Biochemist: The target is UPF0305 protein A9507_03730 from Methanobacterium: MKTSQLLIKLKACMEKYKPKMQDSGKKDSLNQTMSRYNLENFNKILNSSLNGLDEEVDEEKLKDLQNRIDYYFSLYAPDDEDFKEFIKAISIYLTFIAKKPLHPPGIVFSNGERVYEKEGVYYCTGKPIFMKDKLSLCKYCICKGID

The starting binder is a nanobody: QVQLQESGGGLVQAGGSLRLSCAASGRLSFMSPMGWYRQAPGKEREFVATITFSGRTKYADSVKGRFTISRDNAKNTVYLQMNSLKPEDTAVYYCAARDINAADLFVSAPPPYLYWGQGTQVTVSS

Predicted structure:
């Protein structure tokens, strides 16, 4: 399928969350950087134009990404269908459409590893370690690993 | 740290009503499912009700038709409306939330964290 068709599917999937996400109130100024990034991308899914989205999607990679997320939730949170759908859509958008990292540039993980951008390329100092976890999504992230 | 603060417990006569509230603060994802559990003296903690972000609900059979769970996603607050209360509903009621940190899911995929409130006492007299 084309990336435009994929974006149409993501828009349809995320529409049911639109009223609830836009009405968050924002009483806590200490929102996590990751939650802010995910909300920004949720809004981009809903609002982005289909223009210029004519790449062919790697459908085996797309299916593999979705299956990995499904497996995590089947193990640990089978009742959390909403967050599963949300995380799938965000991950798919970032990986196949936006070509952006799964974590925002500038984030520092608890172990001190970080994501940064240099000359249009995204790097993650933690990727070599994080990829050892078979349930992680680092395999699909566009960041280059740095030792 | 995530903190869950329950309120609305108290003493009520059988057939009466109470409304419990639980406000979440800290780094809990606003997408996180929230719910209520209860523990009567000498019994194990038991499930009462849960609600997802989109409003999908589940209830224990013992409370169906009498209790209603709802949430305000903007305030990260969940409510339990308890009607037609019975003496067997007497318990400490605990708010619970499950949180999956998306940052960890993308890199290590650890099990989700569970948060519990301190509990609020509900006593239903005959």

Where do they meet?

Structural biologist: On a largely helical surface. The binder's CDR1 and CDR2 loops sit around target Met21 and Asp82, while CDR3 reaches from target Tyr72 and Phe83 to His103 and Leu137. Numbering is sequential along each chain, with no antibody scheme. Every structure and binding outcome here is computed, not measured.

Biochemist: What does the binder design p.Arg98Lys + p.Ser108Gly do?

Structural biologist: In CDR3, Arg98 grazes target Tyr76 and Ala77, and Ser108 grazes target Asp133 and Ser136. Predicted binding is essentially unchanged. Both replacements also make only light contact, which may be why. The starting design stays.

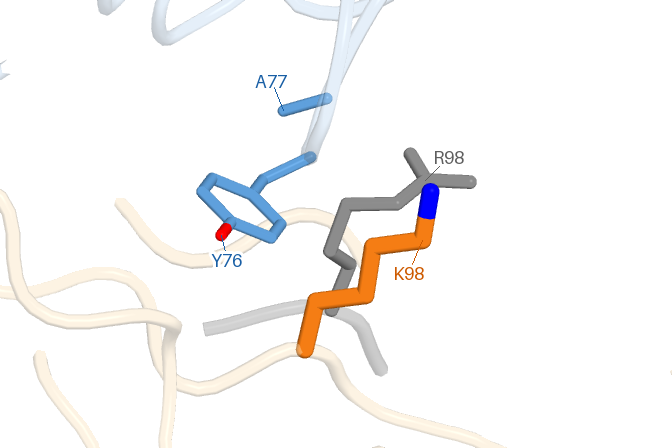
Swap p.Arg98Lys, with the old side chain gray, the new one orange, and target Tyr76 and Ala77 blue. In every panel, a dashed line is a polar contact in that particular model; only those that persist from model to model count as bonds in the text.

Biochemist: And p.Phe106Ser + p.Val107Asn?

Structural biologist: In CDR3, Phe106 nestles among target Met34, Ile87, Leu102, His103 and Leu137, while Val107 meets target Phe109, Phe130 and Cys138. The pair is predicted to weaken binding greatly. No reliable pose emerges, but small polar side chains probably suit this greasy patch poorly.

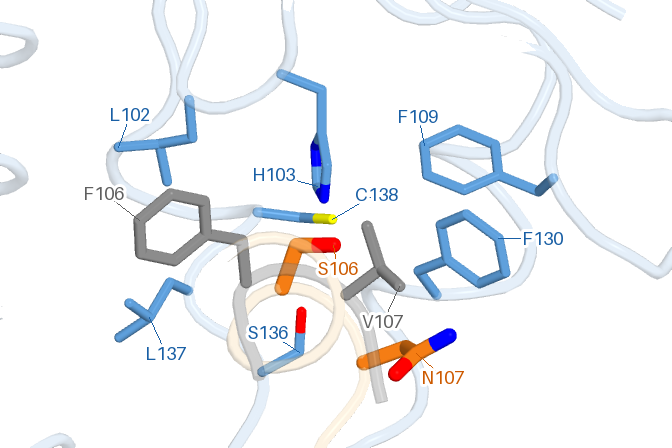
Swaps p.Phe106Ser + p.Val107Asn with target Leu102, His103, Phe130 and Leu137.

Biochemist: What about p.Leu105Val + p.Ser108Gly?

Structural biologist: Leu105 in CDR3 rests on target Tyr72 and Ile87; Ser108 skims target Asp133 and Ser136. This design is predicted to bind more tightly and becomes the best design so far. Val105 adds target Phe73, and the backbone of binder Ala109 hydrogen-bonds to target Tyr72. A compact hydrophobe and a flexible glycine may help the loop settle.

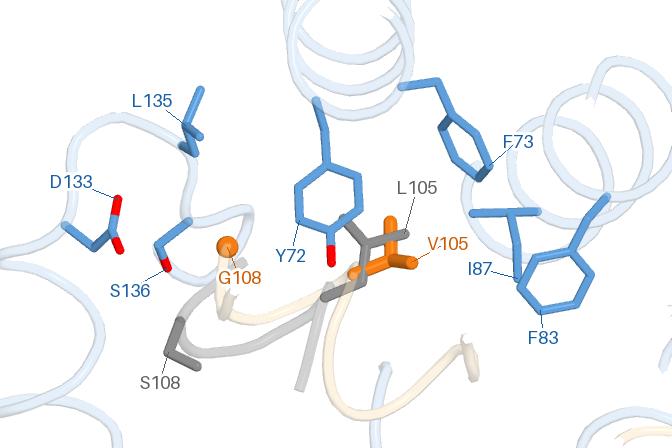
Swaps p.Leu105Val + p.Ser108Gly with target Tyr72, Phe73, Ile87 and Ser136.

Biochemist: Building on that, p.Ser29Asn + p.Ala103Ser + p.Phe106Leu + p.Pro110Gly?

Structural biologist: Ser29 in CDR1 has no lasting contact. In CDR3, Ala103 meets target Met34 and His103, Phe106 fills its greasy patch, and Pro110 leans on target Tyr76. Predicted binding is much stronger, making this the best design so far. Asn29 reaches target Phe83, and Ser103 hydrogen-bonds to target His103, as alanine does through its backbone. Leu106 touches less but keeps the backbone bond to target Leu137. Gly110 only brushes the surface, while binder Pro112 takes up target Tyr76. Better polar contacts and a freer loop may contribute, though no swap earns sole credit.

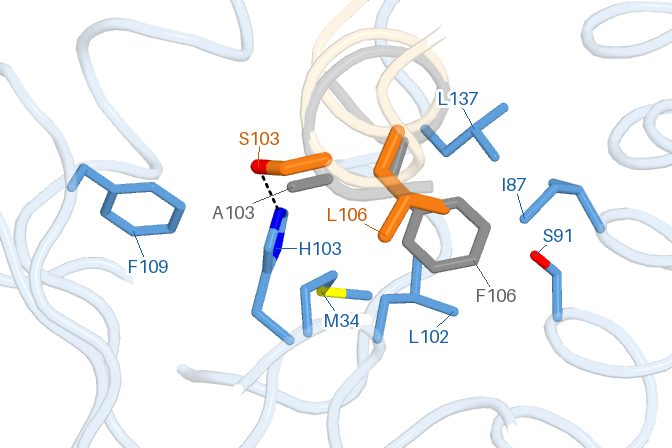
Swaps p.Phe106Leu + p.Ala103Ser with target Met34, Leu102, His103 and Leu137.

Biochemist: With those carried forward, what about p.Ser32Lys + p.Arg98Ile?

Structural biologist: Ser32 in CDR1 grazes target Asp80, and Arg98 now forms a salt bridge with target Asp79. The swaps are predicted to weaken binding. Lys32 lies against target Phe83 and Ile98 against target Ala77. Losing arginine's charge may matter, although binder Lys58 picks up that aspartate.

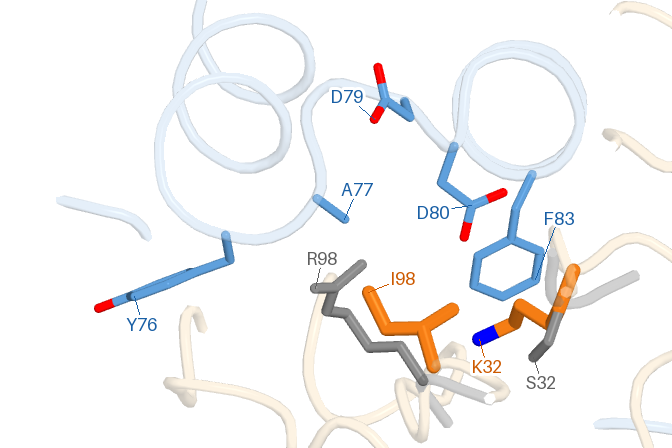
Swaps p.Arg98Ile + p.Ser32Lys with target Ala77, Asp79, Asp80 and Phe83.

Biochemist: How does p.Ala102Val + p.Leu106Phe fare?

Structural biologist: Ala102 in CDR3 lightly contacts target Met34, Asn38, Phe83 and Ile87; Leu106 sits against target Leu102 and His103. Predicted binding is weaker. Both larger side chains touch more of the target, so their contacts don't explain it. Crowding at binder position 102 is one possibility.

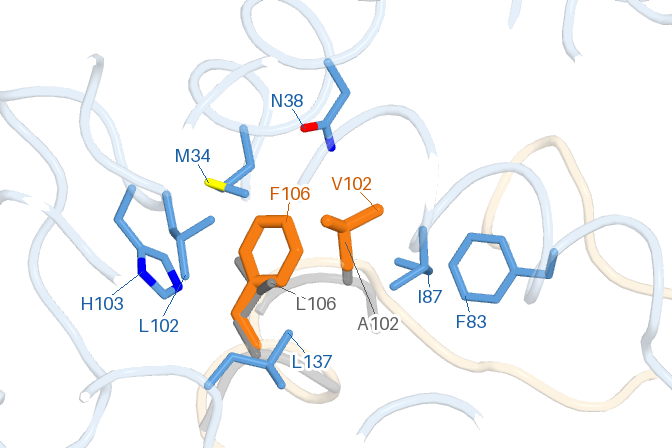
Swaps p.Leu106Phe + p.Ala102Val with target Met34, Asn38, Ile87 and His103.

Biochemist: And p.Asn29Arg + p.Gly55Lys?

Structural biologist: Asn29 rests on target Phe83, and Gly55 in CDR2 skims target Lys20. The design is predicted to bind more weakly. Arg29 gains a salt bridge to target Asp80, but Lys55 finds no steady partner, and binder Thr52 loses its hydrogen bond to target Asp82. Replacing glycine may distort CDR2.

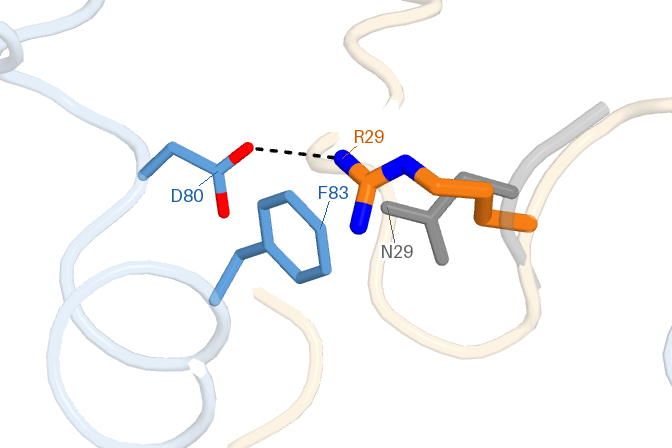
Swap p.Asn29Arg with target Asp80 and Phe83.

Biochemist: What happens with p.Arg56His + p.Asp104Trp + p.Val105Met + p.Ala109Leu?

Structural biologist: Arg56 in CDR2 pairs with target Asp82. The other three contact target Tyr72, Asp104 only faintly. Predicted binding is far weaker, with no dependable pose. Losing a salt bridge while adding bulk around one tyrosine could be responsible.

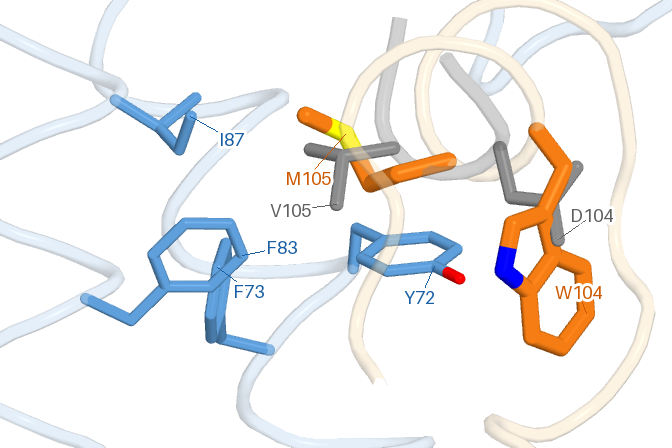
Swaps p.Val105Met + p.Asp104Trp with target Tyr72, Phe73, Phe83 and Ile87.

Biochemist: And p.Phe53Gln + p.Gly110Gln?

Structural biologist: Phe53 in CDR2 covers target Tyr17, Lys20 and Asp82; Gly110 brushes target Tyr72 and Tyr76. This pair is predicted to weaken binding. Gln53 hydrogen-bonds to the backbone of target Lys20 but leaves target Tyr17, while Gln110 meets target Tyr76. The new contacts may not repay the lost aromatic packing.

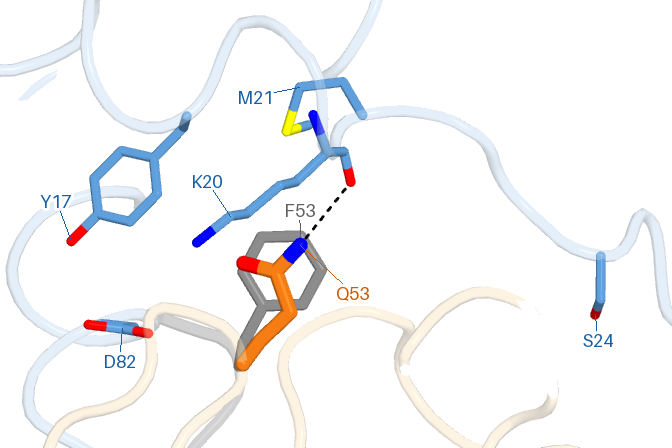
Swap p.Phe53Gln with target Tyr17, Lys20 and Asp82.

Biochemist: What of p.Pro33Asp + p.Ala102Lys + p.Leu106Phe + p.Pro112Leu?

Structural biologist: Pro33 in CDR1 lies against target Asp79 and Asp80, Ala102 near target Met34, Leu106 on target Leu102 and His103, and Pro112 on target Tyr76. The design is predicted to bind much more weakly. Its placement is uncertain, but an acid facing acids and a lysine in mostly nonpolar surroundings are plausible liabilities.

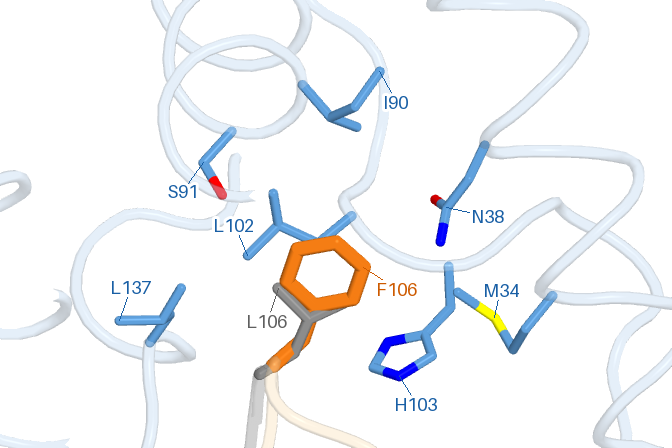
Swap p.Leu106Phe with target Met34, Leu102, His103 and Leu137.

Biochemist: How about p.Phe30Leu + p.Pro112Tyr?

Structural biologist: Phe30 in CDR1 contacts target Met21 and Leu30; Pro112 contacts target Tyr76. Here predicted binding is weaker. The new leucine meets target Ser24 instead. Tyr112 adds target Ala77, but binder Pro111 loses target Tyr76. Hydrophobic fit may suffer in either loop.

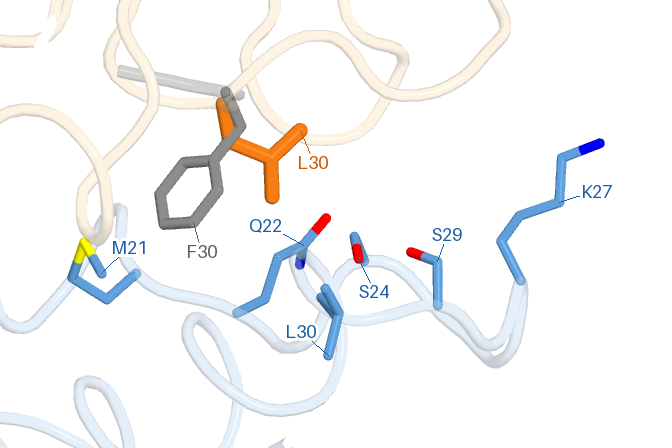
Swap p.Phe30Leu with target Met21, Ser24 and Leu30.

Biochemist: And p.Phe30His + p.Ser54Gly + p.Ser103Met + p.Gly108Asn?

Structural biologist: Phe30 rests on target Met21 and Leu30, Ser54 and Ser103 hydrogen-bond to target Asp82 and His103 respectively, and Gly108 skims the target loop around Leu135. These swaps are predicted to weaken binding sharply. Without a trustworthy pose the cause is unclear, though losing the hydroxyl of binder Ser54 is a candidate.

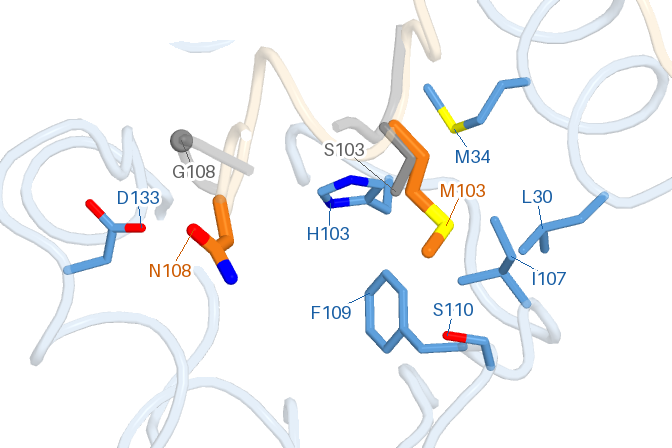
Swaps p.Ser103Met + p.Gly108Asn with target Met34, His103, Phe109 and Asp133.

Biochemist: What does p.Met31Phe + p.Val107Leu do?

Structural biologist: Met31 in CDR1 sits among target Tyr17, Met21, Asp82, Phe83 and Phe86; Val107 touches target Phe130. Predicted binding is about the same, so neither swap is kept. Phe31 retains those partners and Leu107 adds target His103 and Phe109, while binder Phe30 loses target Met21. Both sites seem to tolerate a larger hydrophobe.

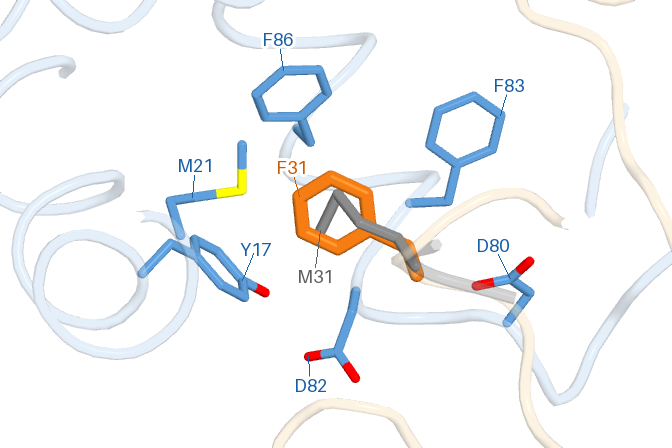
Swap p.Met31Phe with target Tyr17, Met21, Phe83 and Phe86.

Biochemist: And p.Met31Phe + p.Ile100Val + p.Ser103Ile + p.Leu106Phe?

Structural biologist: Met31 occupies that same pocket, Ile100 in CDR3 meets target Phe73, Asp80 and Phe83, and Ser103 and Leu106 both contact target His103. Predicted binding holds roughly level, and the best design so far stands. Ile103 and Phe106 spread over more nonpolar surface, but binder Thr52 and Arg98 lose their bonds to target Asp82 and Asp79. Gains and losses may cancel.

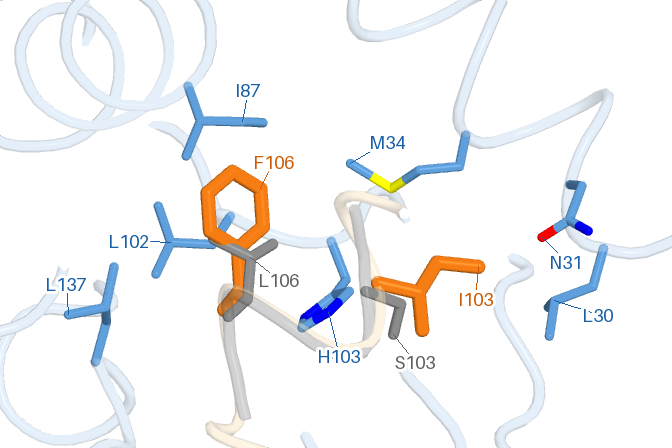
Swaps p.Leu106Phe + p.Ser103Ile with target Leu30, Met34, His103 and Leu137.

Biochemist: What about p.Arg56Lys + p.Ile100Thr + p.Val105Ile + p.Gly110Lys?

Structural biologist: Arg56 pairs with target Asp82, Ile100 and Val105 share target Phe73, and Gly110 grazes target Tyr72 and Tyr76. This design is predicted to bind more weakly. Lys56 pairs with target Glu81 instead, Ile105 touches more, and Lys110 meets target Tyr76 as binder Pro112 leaves it. The shifted salt bridge, or polar Thr100 against the target's aromatic rings, may be the cost.

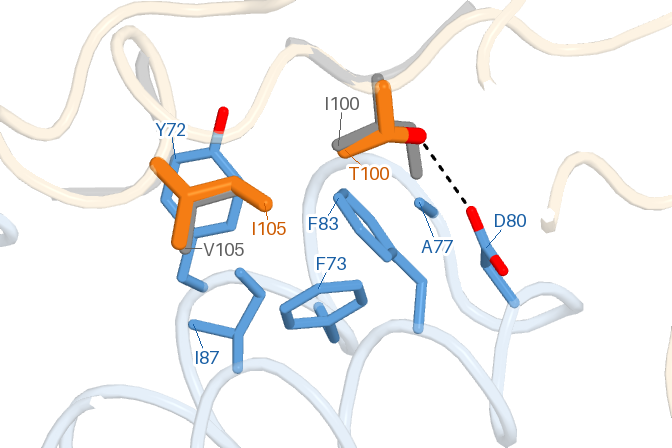
Swaps p.Val105Ile + p.Ile100Thr with target Tyr72, Phe73, Phe83 and Ile87.

Biochemist: And p.Thr52Ile + p.Asp104Ile?

Structural biologist: Thr52 in CDR2 hydrogen-bonds to target Asp82, while Asp104 hardly reaches target Tyr72. Predicted binding is much weaker, and no pose is convincing. Isoleucine lacks the hydroxyl for that bond, a possible cause, though the other swap could also matter.

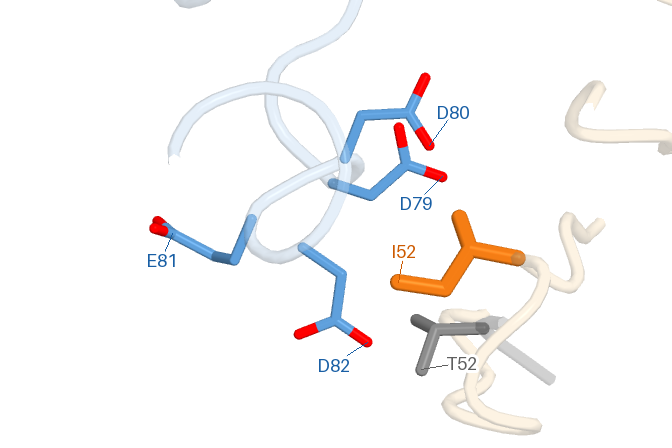
Swap p.Thr52Ile with target Asp79, Asp80, Glu81 and Asp82.

Biochemist: How does p.Ser54Gln + p.Gly108Gln + p.Pro111Tyr + p.Pro112Asp fare?

Structural biologist: Ser54 holds target Asp82 through both backbone and side chain, Gly108 lies near target Leu135, and both prolines rest on target Tyr76. The combination is predicted to weaken binding greatly. With no reliable pose, I can only suggest that glutamine is too long for serine's place, or that losing the prolines loosens CDR3.

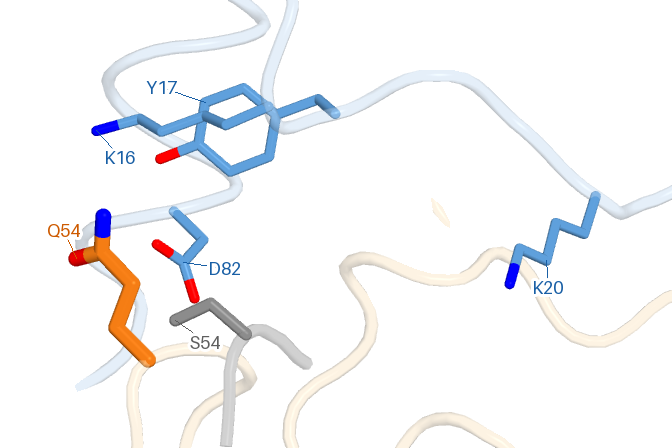
Swap p.Ser54Gln with target Lys16, Tyr17, Lys20 and Asp82.

Biochemist: And p.Gly26Gln + p.Ser103Ile + p.Val105Trp + p.Val107Ser?

Structural biologist: Gly26 in CDR1 has no stable contact. Ser103 meets target Met34 and His103, Val105 target Tyr72 and Phe73, and Val107 target Phe130. The design is predicted to bind far more weakly and cannot be placed with confidence. Ile103 is tolerated in another combination, so suspicion falls more on bulky Trp105 or polar Ser107.

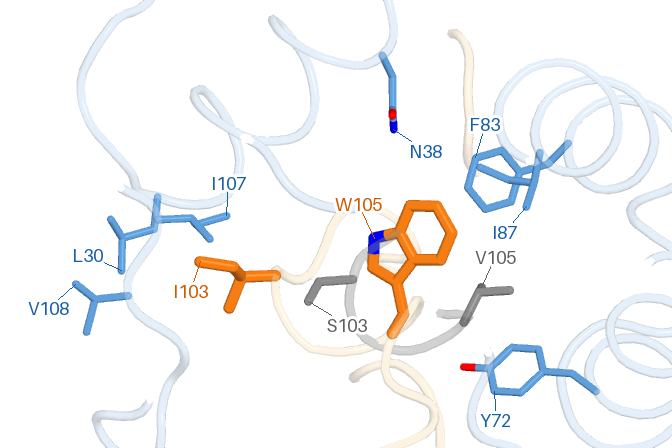
Swaps p.Ser103Ile + p.Val105Trp with target Leu30, Tyr72, Phe83 and Ile87.

Biochemist: Which design is best overall?

Structural biologist: The one carrying p.Ser29Asn + p.Ala103Ser + p.Leu105Val + p.Phe106Leu + p.Ser108Gly + p.Pro110Gly. It is predicted to bind much more tightly than the start, with a confidently modelled interface.

Its sequence is: QVQLQESGGGLVQAGGSLRLSCAASGRLNFMSPMGWYRQAPGKEREFVATITFSGRTKYADSVKGRFTISRDNAKNTVYLQMNSLKPEDTAVYYCAARDINASDVLVGAGPPYLYWGQGTQVTVSS

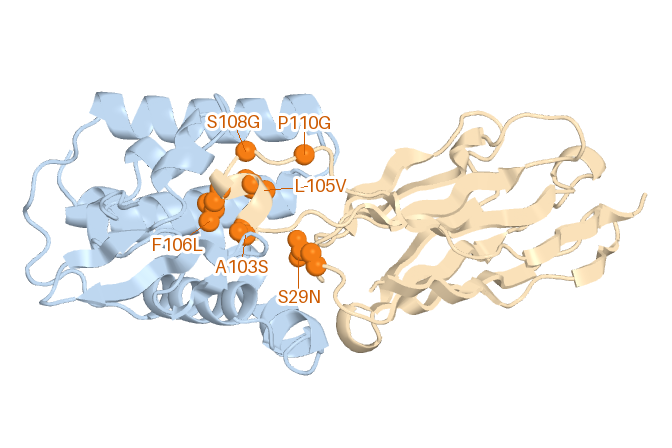
The whole final complex, with the target pale blue, the binder pale orange, and side chains that differ from the start as orange spheres.

Biochemist: So what does this target want from a binder?

Structural biologist: The predictions favor polar partners for its acidic stretch: hydroxyls at binder positions 52 and 54 and arginine at 56 for target Asp82, plus binder Arg98 for target Asp79. Nearby, they favor hydrophobic cover of the target's Tyr17 and Met21 region by binder Phe30, Phe53 and either methionine or phenylalanine at 31, with binder Asn29 against target Phe83.

In CDR3, they favor moderately sized hydrophobes at 100, 105, 106 and 107, small residues at 102, 108 and 110, and prolines at 111 and 112 against target Tyr76. Binder Ser103 suits target His103, though it is not the only residue tolerated there.

They disfavor designs that make those hydrophobic positions polar, crowd target Tyr72, put an acid beside target Asp79 and Asp80, or strip target Asp82 of its partners. Because the swaps come in groups, each preference is an inference, and extra contacts alone do not ensure stronger predicted binding.